The binder covers one face of a β-sheet in a bacterial AtuA-like ferredoxin-fold domain-containing protein, together with a neighbouring loop. This surface combines a patch of aliphatic and aromatic side chains with polar and positively charged residues.

Target sequence: MKLREIAHSRTGDKGNTSNISLIAYRAEDYEVLKEKITAEKVKSWFADIVTGDVVRYELPSIGALNFVMYGALGGGVTRSLALDMHGKGLSSAILDIDI

The starting design is a minibinder of 94 residues: DEEEELEAELAENPSSNDGSGVVKRMITLEVDGEPVFFALNALGNVHVYTPNGARRISKGNLSLLRRLYRIYESRLSPEDVREFLEFIEEVAAQ

Predicted starting complex, target first:
């Protein structure tokens, strides 16, 4: 089952950090996100472009998790990869995770 | 001080665990190296997550949101200032 079946996502980028919010459609889906989608899983999923830590924040009142990814735009990343990391590519890519 | 007074006012409206609102817009600001999250839901309410906890700003309470902006402004990057102002405008349009 793909993550996109139970959640939607948004991204934001701030200098050398990026963040992705995973927002569950339903309350029971939030519990699945919290159990399955760890910071380690997200770091592994984006291993090709994330050079630093990934920190997960829980936002239960809105049924969401936020992942702050340090070094996501780190030195050596090309402009095309930087655009992917700034934009719709990251939010879309995370939804391809199998759960 | 002004930040303490604001926190006391925010504490009167802790976020309820409603999980029921569709999130229309979410932004993340970096305040003194810590993320602060703002989420606008379909009901027009704003949920704010700071190190001090989760708070709810009810639909129509723009003054509280603008006070948060004034307190945070000097501690935000120019990019975050721009994003916060855009968020406030979107909330005002609710």
């Amino acid at each position: 089952m793909k993550l996109r079946e139970i959640a939607h996502s948004r991204t934001g980028d701030k200098g050398n950090t990026s963040n992705i919010s995973l927002i569950a459609y339903r309350a029971e889906d939030y519990e699945v996100l919290k159990e399955k989608i760890t910071a380690e899983k997200v770091k592994s999923w984006f291993a090709d472009i994330v050079t630093g830590d990934v920190v997960r924040y829980e936002l239960p009142s809105i049924g969401a998790l936020n992942f702050v990814m340090y070094g996501a735009l780190g030195g050596g990343v090309t402009r095309s990869l930087a655009l992917d990391m700034h934009g719709k590519g990251l939010s879309s890519a995370i939804l391809d995770i199998d759960i | 001080d002004e930040e303490e007074e604001l926190e006391a006012e925010l504490a009167e409206n802790p976020s309820s665990n409603d999980g029921s609102g569709v999130v229309k817009r979410m932004i993340t600001l970096e305040v003194d190296g810590e993320p602060v999250f703002f989420a606008l839901n379909a009901l027009g309410n704003v949920h704010v997550y700071t190190p001090n906890g989760a708070r709810r700003i009810s639909k129509g309470n723009l003054s509280l949101l603008r006070r948060l902006y004034r307190i945070y402004e000097s501690r935000l990057s120019p990019e975050d200032v721009r994003e916060f102002l855009e968020f406030i405008e979107e909330v005002a349009a609710q």

All structures and effects on binding described here are computed, not measured. Each variant is made from the baseline, the best design so far, and compared with it.

## Variant 1: M26S and E79Q

Together, M26S and E79Q are predicted to diminish binding sharply. Met26, on the binder's first strand, lies against the target's Ser21, Leu59 and Ile62, while Glu79, on its third helix, only grazes the target. The variant has no reliable modelled pose, so its contacts cannot be read. Serine is probably too short and polar to replace methionine on this largely nonpolar patch, though the edit is not tested alone.

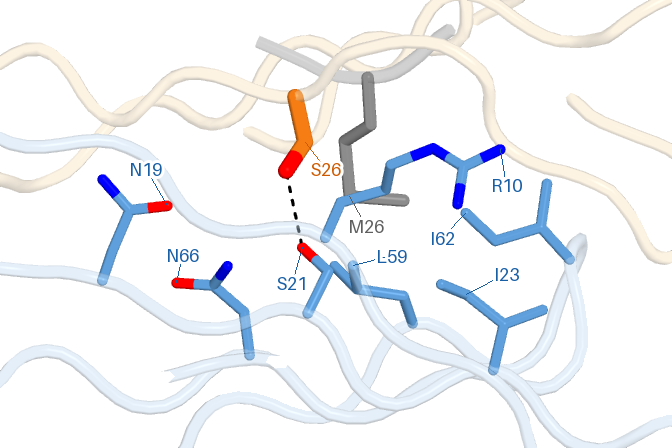
M26S, with the old side chain in gray, the new one in orange, and target residues, including Ser21, Leu59 and Ile62, in blue. These views use one predicted model apiece and draw its polar contacts as dashes; some don't hold up in repeat predictions, and the text doesn't count them.

## Variant 2: H47R and D80F

With H47R and D80F, predicted affinity is far lower. In the baseline, the binder's His47 hydrogen-bonds to the target's Ser61 and rests on Ile62, and the binder's Asp80 forms a salt bridge with the target's Lys14. No dependable complex emerges for the variant. Arginine may fit poorly where the compact histidine ring sits, and phenylalanine cannot form a salt bridge, so either edit could be responsible.

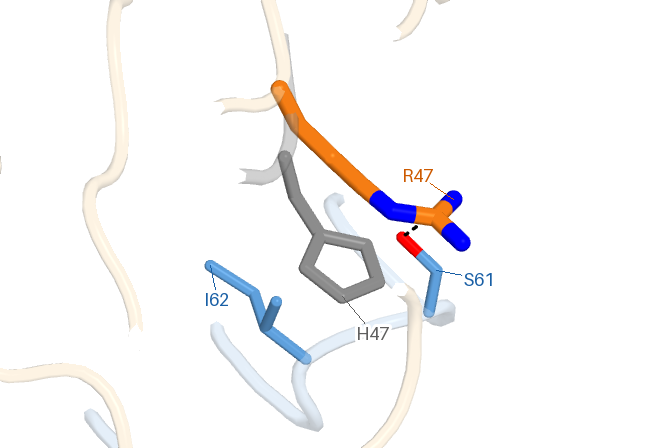
H47R beside the target's Ser61 and Ile62.

## Variant 3: F37R and E79D

Pairing F37R with E79D greatly lowers predicted affinity. Phe37, on the binder's second strand, nestles against the target's Tyr57, Leu59 and Asn66. Arginine would bring a charge into this sheltered spot, where shedding its surrounding water is costly. That is a plausible cause, although the variant's placement is uncertain and the helix edit comes with it.

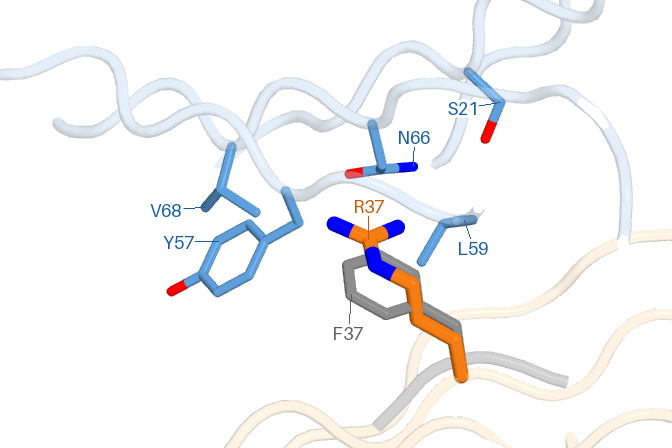
F37R laid onto the baseline's pose, near the target's Tyr57, Leu59 and Asn66.

## Variant 4: K24Q and A39S

The edits K24Q and A39S are predicted to diminish binding. The binder's Ala39, on the second strand, sets its methyl group against the target's Ile62, whereas the binder's Lys24 hardly reaches the target's Arg10. A serine hydroxyl may be unwelcome beside isoleucine, but without a trustworthy pose or separate edits the cause stays open.

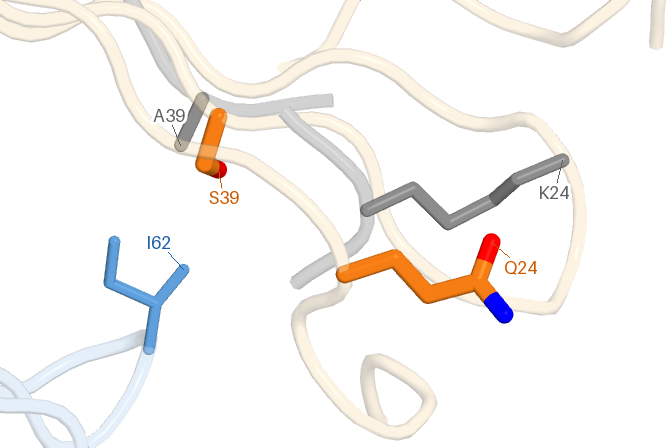
The A39S and K24Q variant, with the target's Ile62.

## Variant 5: T28Y

T28Y leaves predicted affinity about the same. Thr28, on the binder's first strand, touches the target's Asn19 and hydrogen-bonds to it. Tyrosine gives up those contacts, leaning instead on the target's Lys14 and Val68 while its backbone hydrogen-bonds to Lys14. The gains and losses seem to cancel, and the edit is not kept.

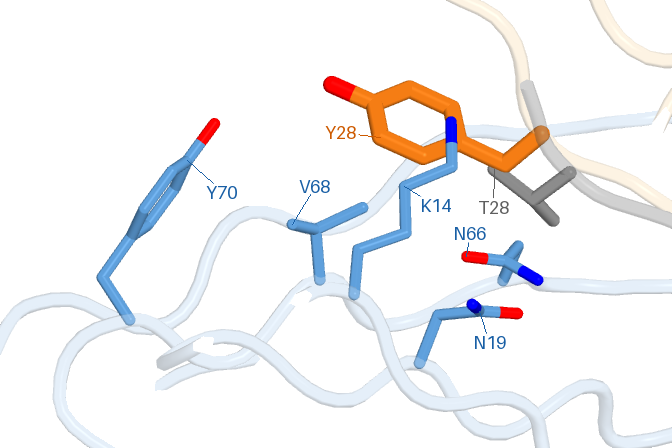
T28Y among the target's Lys14, Asn19 and Val68.

## Variant 6: E79D

On its own, E79D has no appreciable effect on predicted binding. The binder's Glu79 skims the target's Asp13, Lys14 and Gly15, and the shorter aspartate makes no lasting contact. A neutral result can still be informative: this one points to F37R as the likely source of the loss in variant 3.

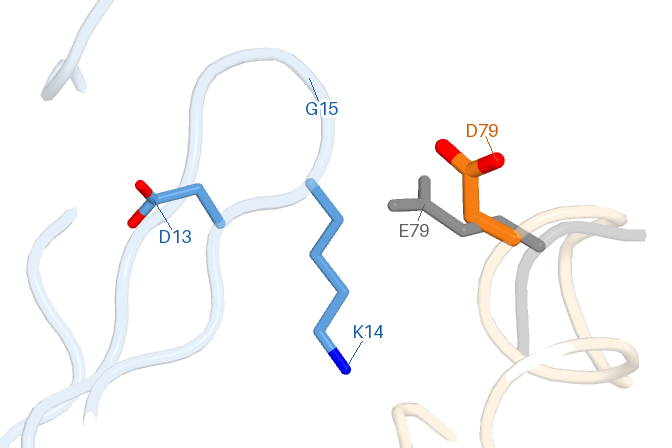
E79D near the target's Asp13, Lys14 and Gly15.

## Variant 7: N17D and T28V

Combining N17D and T28V yields much the same predicted affinity. Binder residue 17 only brushes the target's Ser61, before and after. The binder's Val28 still touches the target's Asn19 and, though it loses the hydrogen bond there, makes one from its backbone to Lys14. The binder's Tyr49 also gains a hydrogen bond to the backbone of the target's Ile62. The threonine hydroxyl appears dispensable, but neither edit is kept.

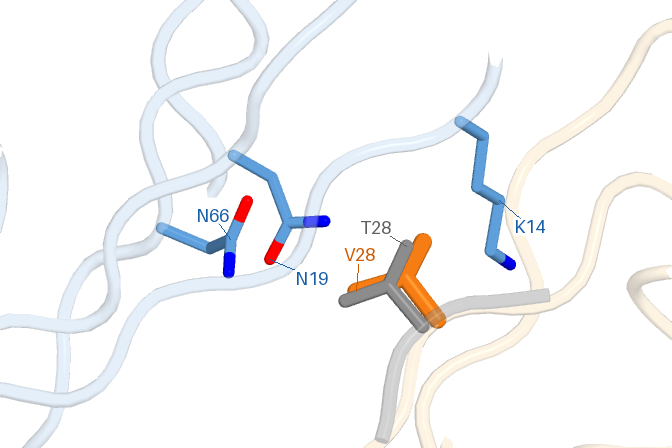
T28V with the target's Lys14, Asn19 and Asn66.

## Variant 8: S16Q

With S16Q, predicted binding is essentially unchanged. Serine and glutamine alike make only glancing contact with the target's Ser61 from this binder loop, so the added length seems to find nothing to grip.

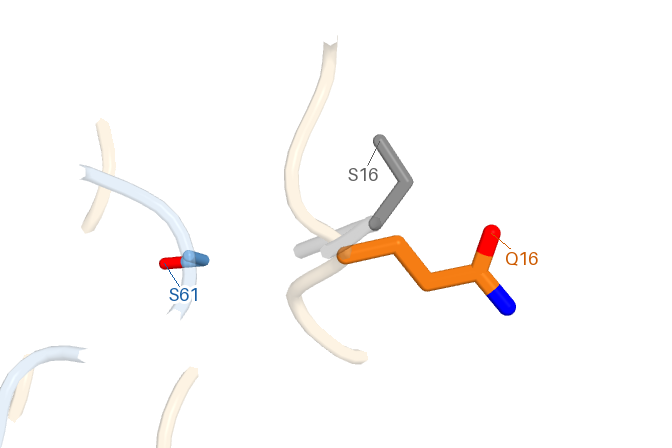
S16Q next to the target's Ser61.

## Variant 9: M26Y and P35Y

When M26Y and P35Y are made together, predicted affinity is lower. The binder's Pro35 ordinarily meets the target's Tyr57, and its flexible Met26 fits against the target's Ser21, Leu59 and Ile62. A bulky, rigid tyrosine could crowd either site, but the modelled complex is too uncertain to show which.

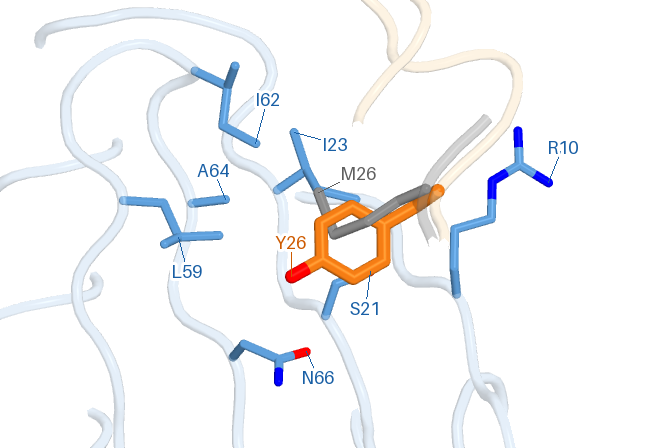
M26Y amid the target's Ser21, Ile23, Leu59 and Ile62.

## Variant 10: F37D and E83V

F37D with E83V is predicted to diminish binding severely. Aspartate puts a charge where the binder's phenyl ring meets the target's Tyr57 and Leu59, and valine removes the salt bridge between the binder's Glu83 and the target's Lys14. Both may contribute, and no convincing pose remains.

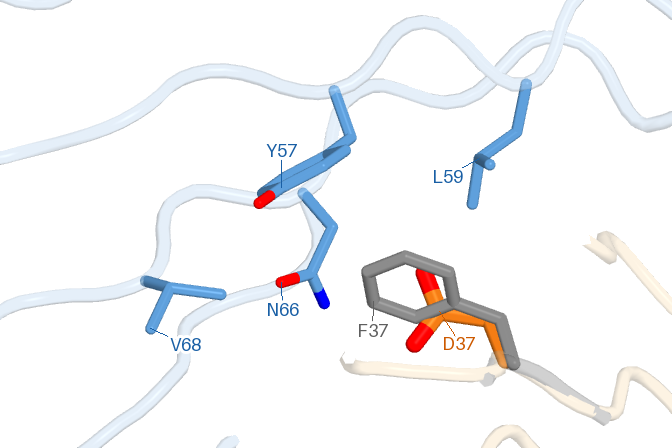
F37D placed on the baseline's pose, with the target's Tyr57, Leu59, Asn66 and Val68.

## Variant 11: F37Q

The single edit F37Q makes predicted affinity far lower. The binder can no longer be placed with confidence once the ring that meets the target's Tyr57, Leu59 and Asn66 is gone. Because glutamine is neutral, charge alone cannot explain this position's sensitivity. The more likely common thread is the loss of a large nonpolar surface.

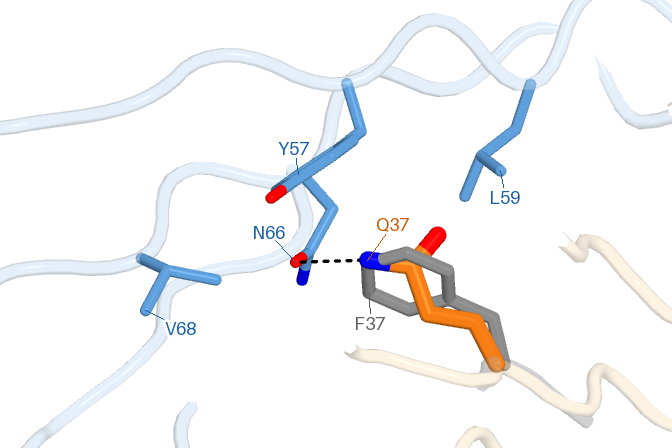
F37Q facing the target's Tyr57, Leu59, Asn66 and Val68.

## Variant 12: S15P and S20I

Together, S15P and S20I are predicted to boost binding greatly. Of these binder loop serines, Ser15 scarcely reaches the target's Ser61 and Ser20 has no stable contact. Pro15 now presses on Ser61, while Ile20 settles against the target's Arg26, Ala27, Ile62 and Gly63. The binder's His47 and Tyr49 also gain packing against the target's Ser61 and Pro60, respectively.

Isoleucine probably buries more nonpolar surface, and proline may stiffen the binder loop, though their shares cannot be separated. This variant replaces the starting design as the baseline.

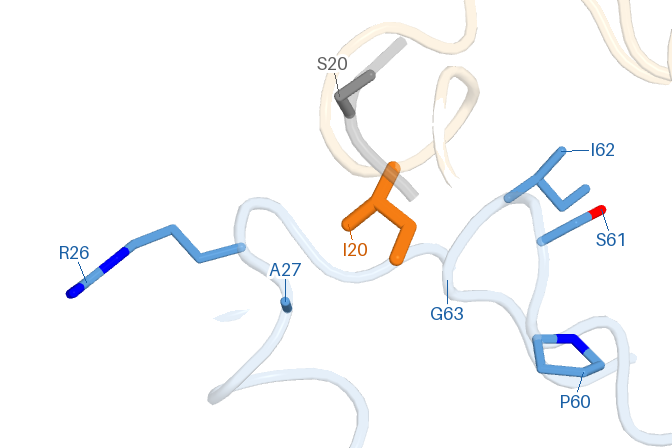
S20I with the target's Arg26, Ala27, Ile62 and Gly63.

## Variant 13: E89R

E89R makes little difference to predicted affinity. Neither side chain holds a contact with the target from this part of the binder's third helix, which probably explains why even a charge reversal is tolerated. The baseline stands.

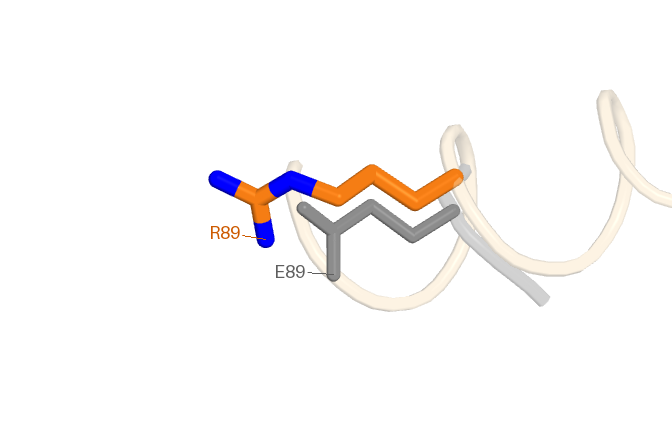
E89R, with no target residue close enough to draw.

## Variant 14: P15A and G53P

After P15A and G53P, predicted affinity falls steeply. Alanine removes the binder's proline ring that rests on the target's Ser61. The binder's Gly53 has no persistent target contact, but it lies in the fourth strand, where proline's constrained backbone and missing amide hydrogen could disturb the fold. The pose is unreliable, and the loss cannot be assigned to either edit alone.

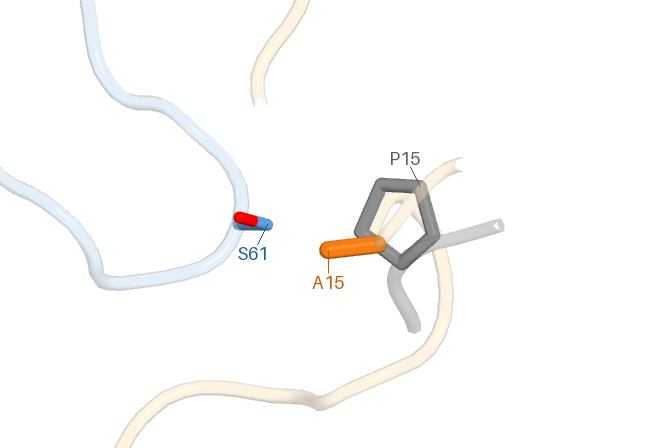
P15A beside the target's Ser61.

## Variant 15: E30F

E30F is predicted to boost binding. Glu30, on the binder's first strand, has no steady partner on the target, whereas phenylalanine reaches the target's Lys14, Thr17 and Val68. The binder's Pro35 gains contact with Val68 too. Lysine and threonine both have hydrocarbon portions, so the ring likely finds a nonpolar bed in what looks like a polar region. The edit joins the baseline.

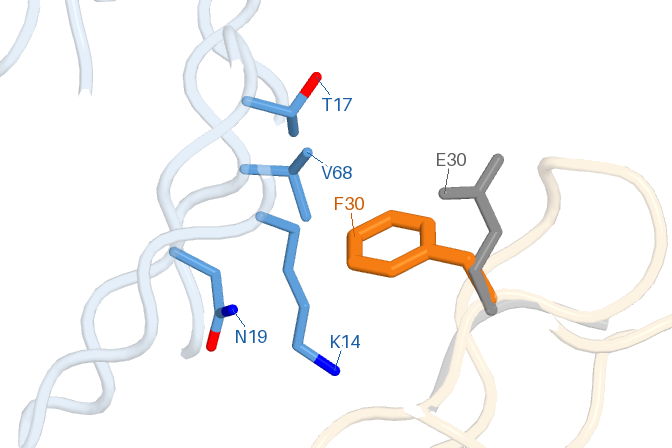
E30F among the target's Lys14, Thr17, Asn19 and Val68.

## Variant 16: S16A and F37G

With S16A and F37G, predicted affinity is much lower. The binder's Ser16 is peripheral and tolerates glutamine in variant 8, so suspicion falls on glycine, which leaves no side chain to cover the target's Tyr57 and Leu59. No credible pose results, suggesting that the contacts added elsewhere cannot stand in for the binder's Phe37.

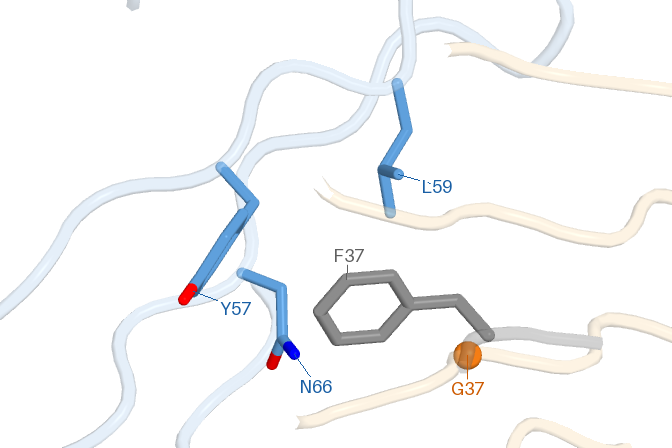
F37G opposite the target's Tyr57, Leu59 and Asn66.

## Variant 17: T28N and F30G

T28N and F30G together are predicted to diminish binding heavily. The binder's Asn28 retains the backbone hydrogen bond to the target's Lys14 seen in the current baseline, but loses threonine's packing and hydrogen bond with Asn19. The binder's Gly30 gives up all of the ring's contacts, and its Pro35 parts from the target's Val68. Since position 28 accepts other changes, the missing ring is a likely contributor, though asparagine may add to the loss.

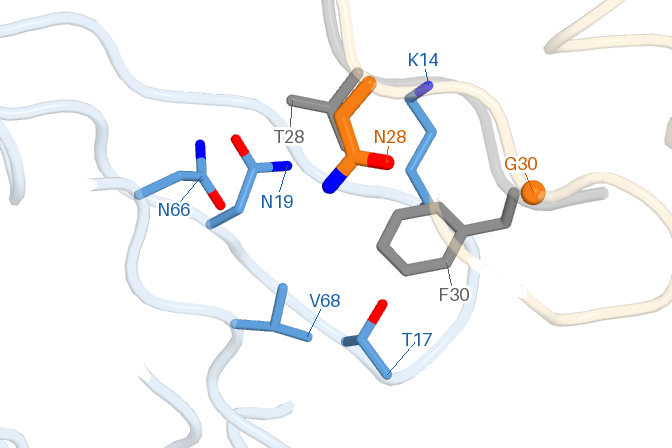
T28N and F30G with the target's Lys14, Thr17, Asn19 and Val68.

## Variant 18: M26L and R55F

With M26L and R55F, predicted affinity is higher. The binder's Leu26 keeps methionine's contacts with the target's Ser21, Leu59 and Ile62 and adds Ile23, while the binder's Ile20 loses touch with the target's Gly63. Binder residue 55 has no sustained target contact in either form. A snugger fit of the branched leucine is the simplest reading, but an indirect effect of Phe55 remains possible. Both edits are carried forward.

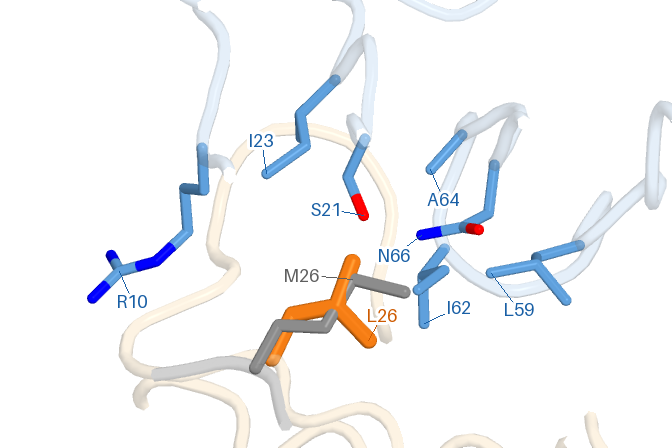
M26L amid the target's Ser21, Ile23, Leu59 and Ile62.

## The best design and what the predictions favor

Variant 18 is the best overall, with far higher predicted affinity than the starting design. It carries S15P, S20I, M26L, E30F and R55F.

Final sequence: DEEEELEAELAENPPSNDGIGVVKRLITLFVDGEPVFFALNALGNVHVYTPNGAFRISKGNLSLLRRLYRIYESRLSPEDVREFLEFIEEVAAQ

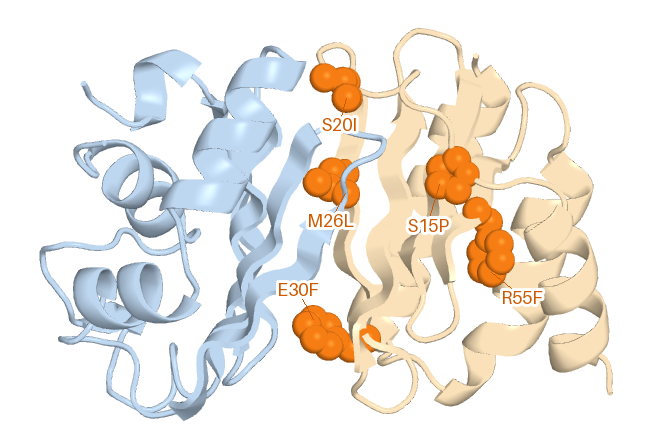
The whole final complex, with the target in pale blue, the binder in pale orange and side chains that differ from the start as orange spheres.

The predictions favor a binder that lays nonpolar side chains across the target's sheet. Binder position 37 is best left as phenylalanine, against the target's Tyr57 and Leu59. Binder position 26 suits leucine or methionine, near the target's Leu59 and Ile62, and phenylalanine at position 30 extends the cover to the target's Lys14, Thr17 and Val68.

Around the target's Ser61 and Ile62, the favored binder pairs Pro15 with Ile20, alongside Val23, a small Ala39, and the hydrogen-bonding rings of His47 and Tyr49. It also retains Asp80 and Glu83 as salt-bridge partners for the target's Lys14, although neither is tested alone. Binder position 28 accepts threonine, valine or tyrosine, and the changes at 16, 17, 79 and 89 offer no predicted gain.

The clearest thing to avoid is a polar, charged or absent side chain at binder position 37. Paired edits also argue, less directly, against serine or tyrosine at 26, glycine at 30, proline in the fourth strand, and trading the acidic partners of the target's Lys14 for nonpolar residues.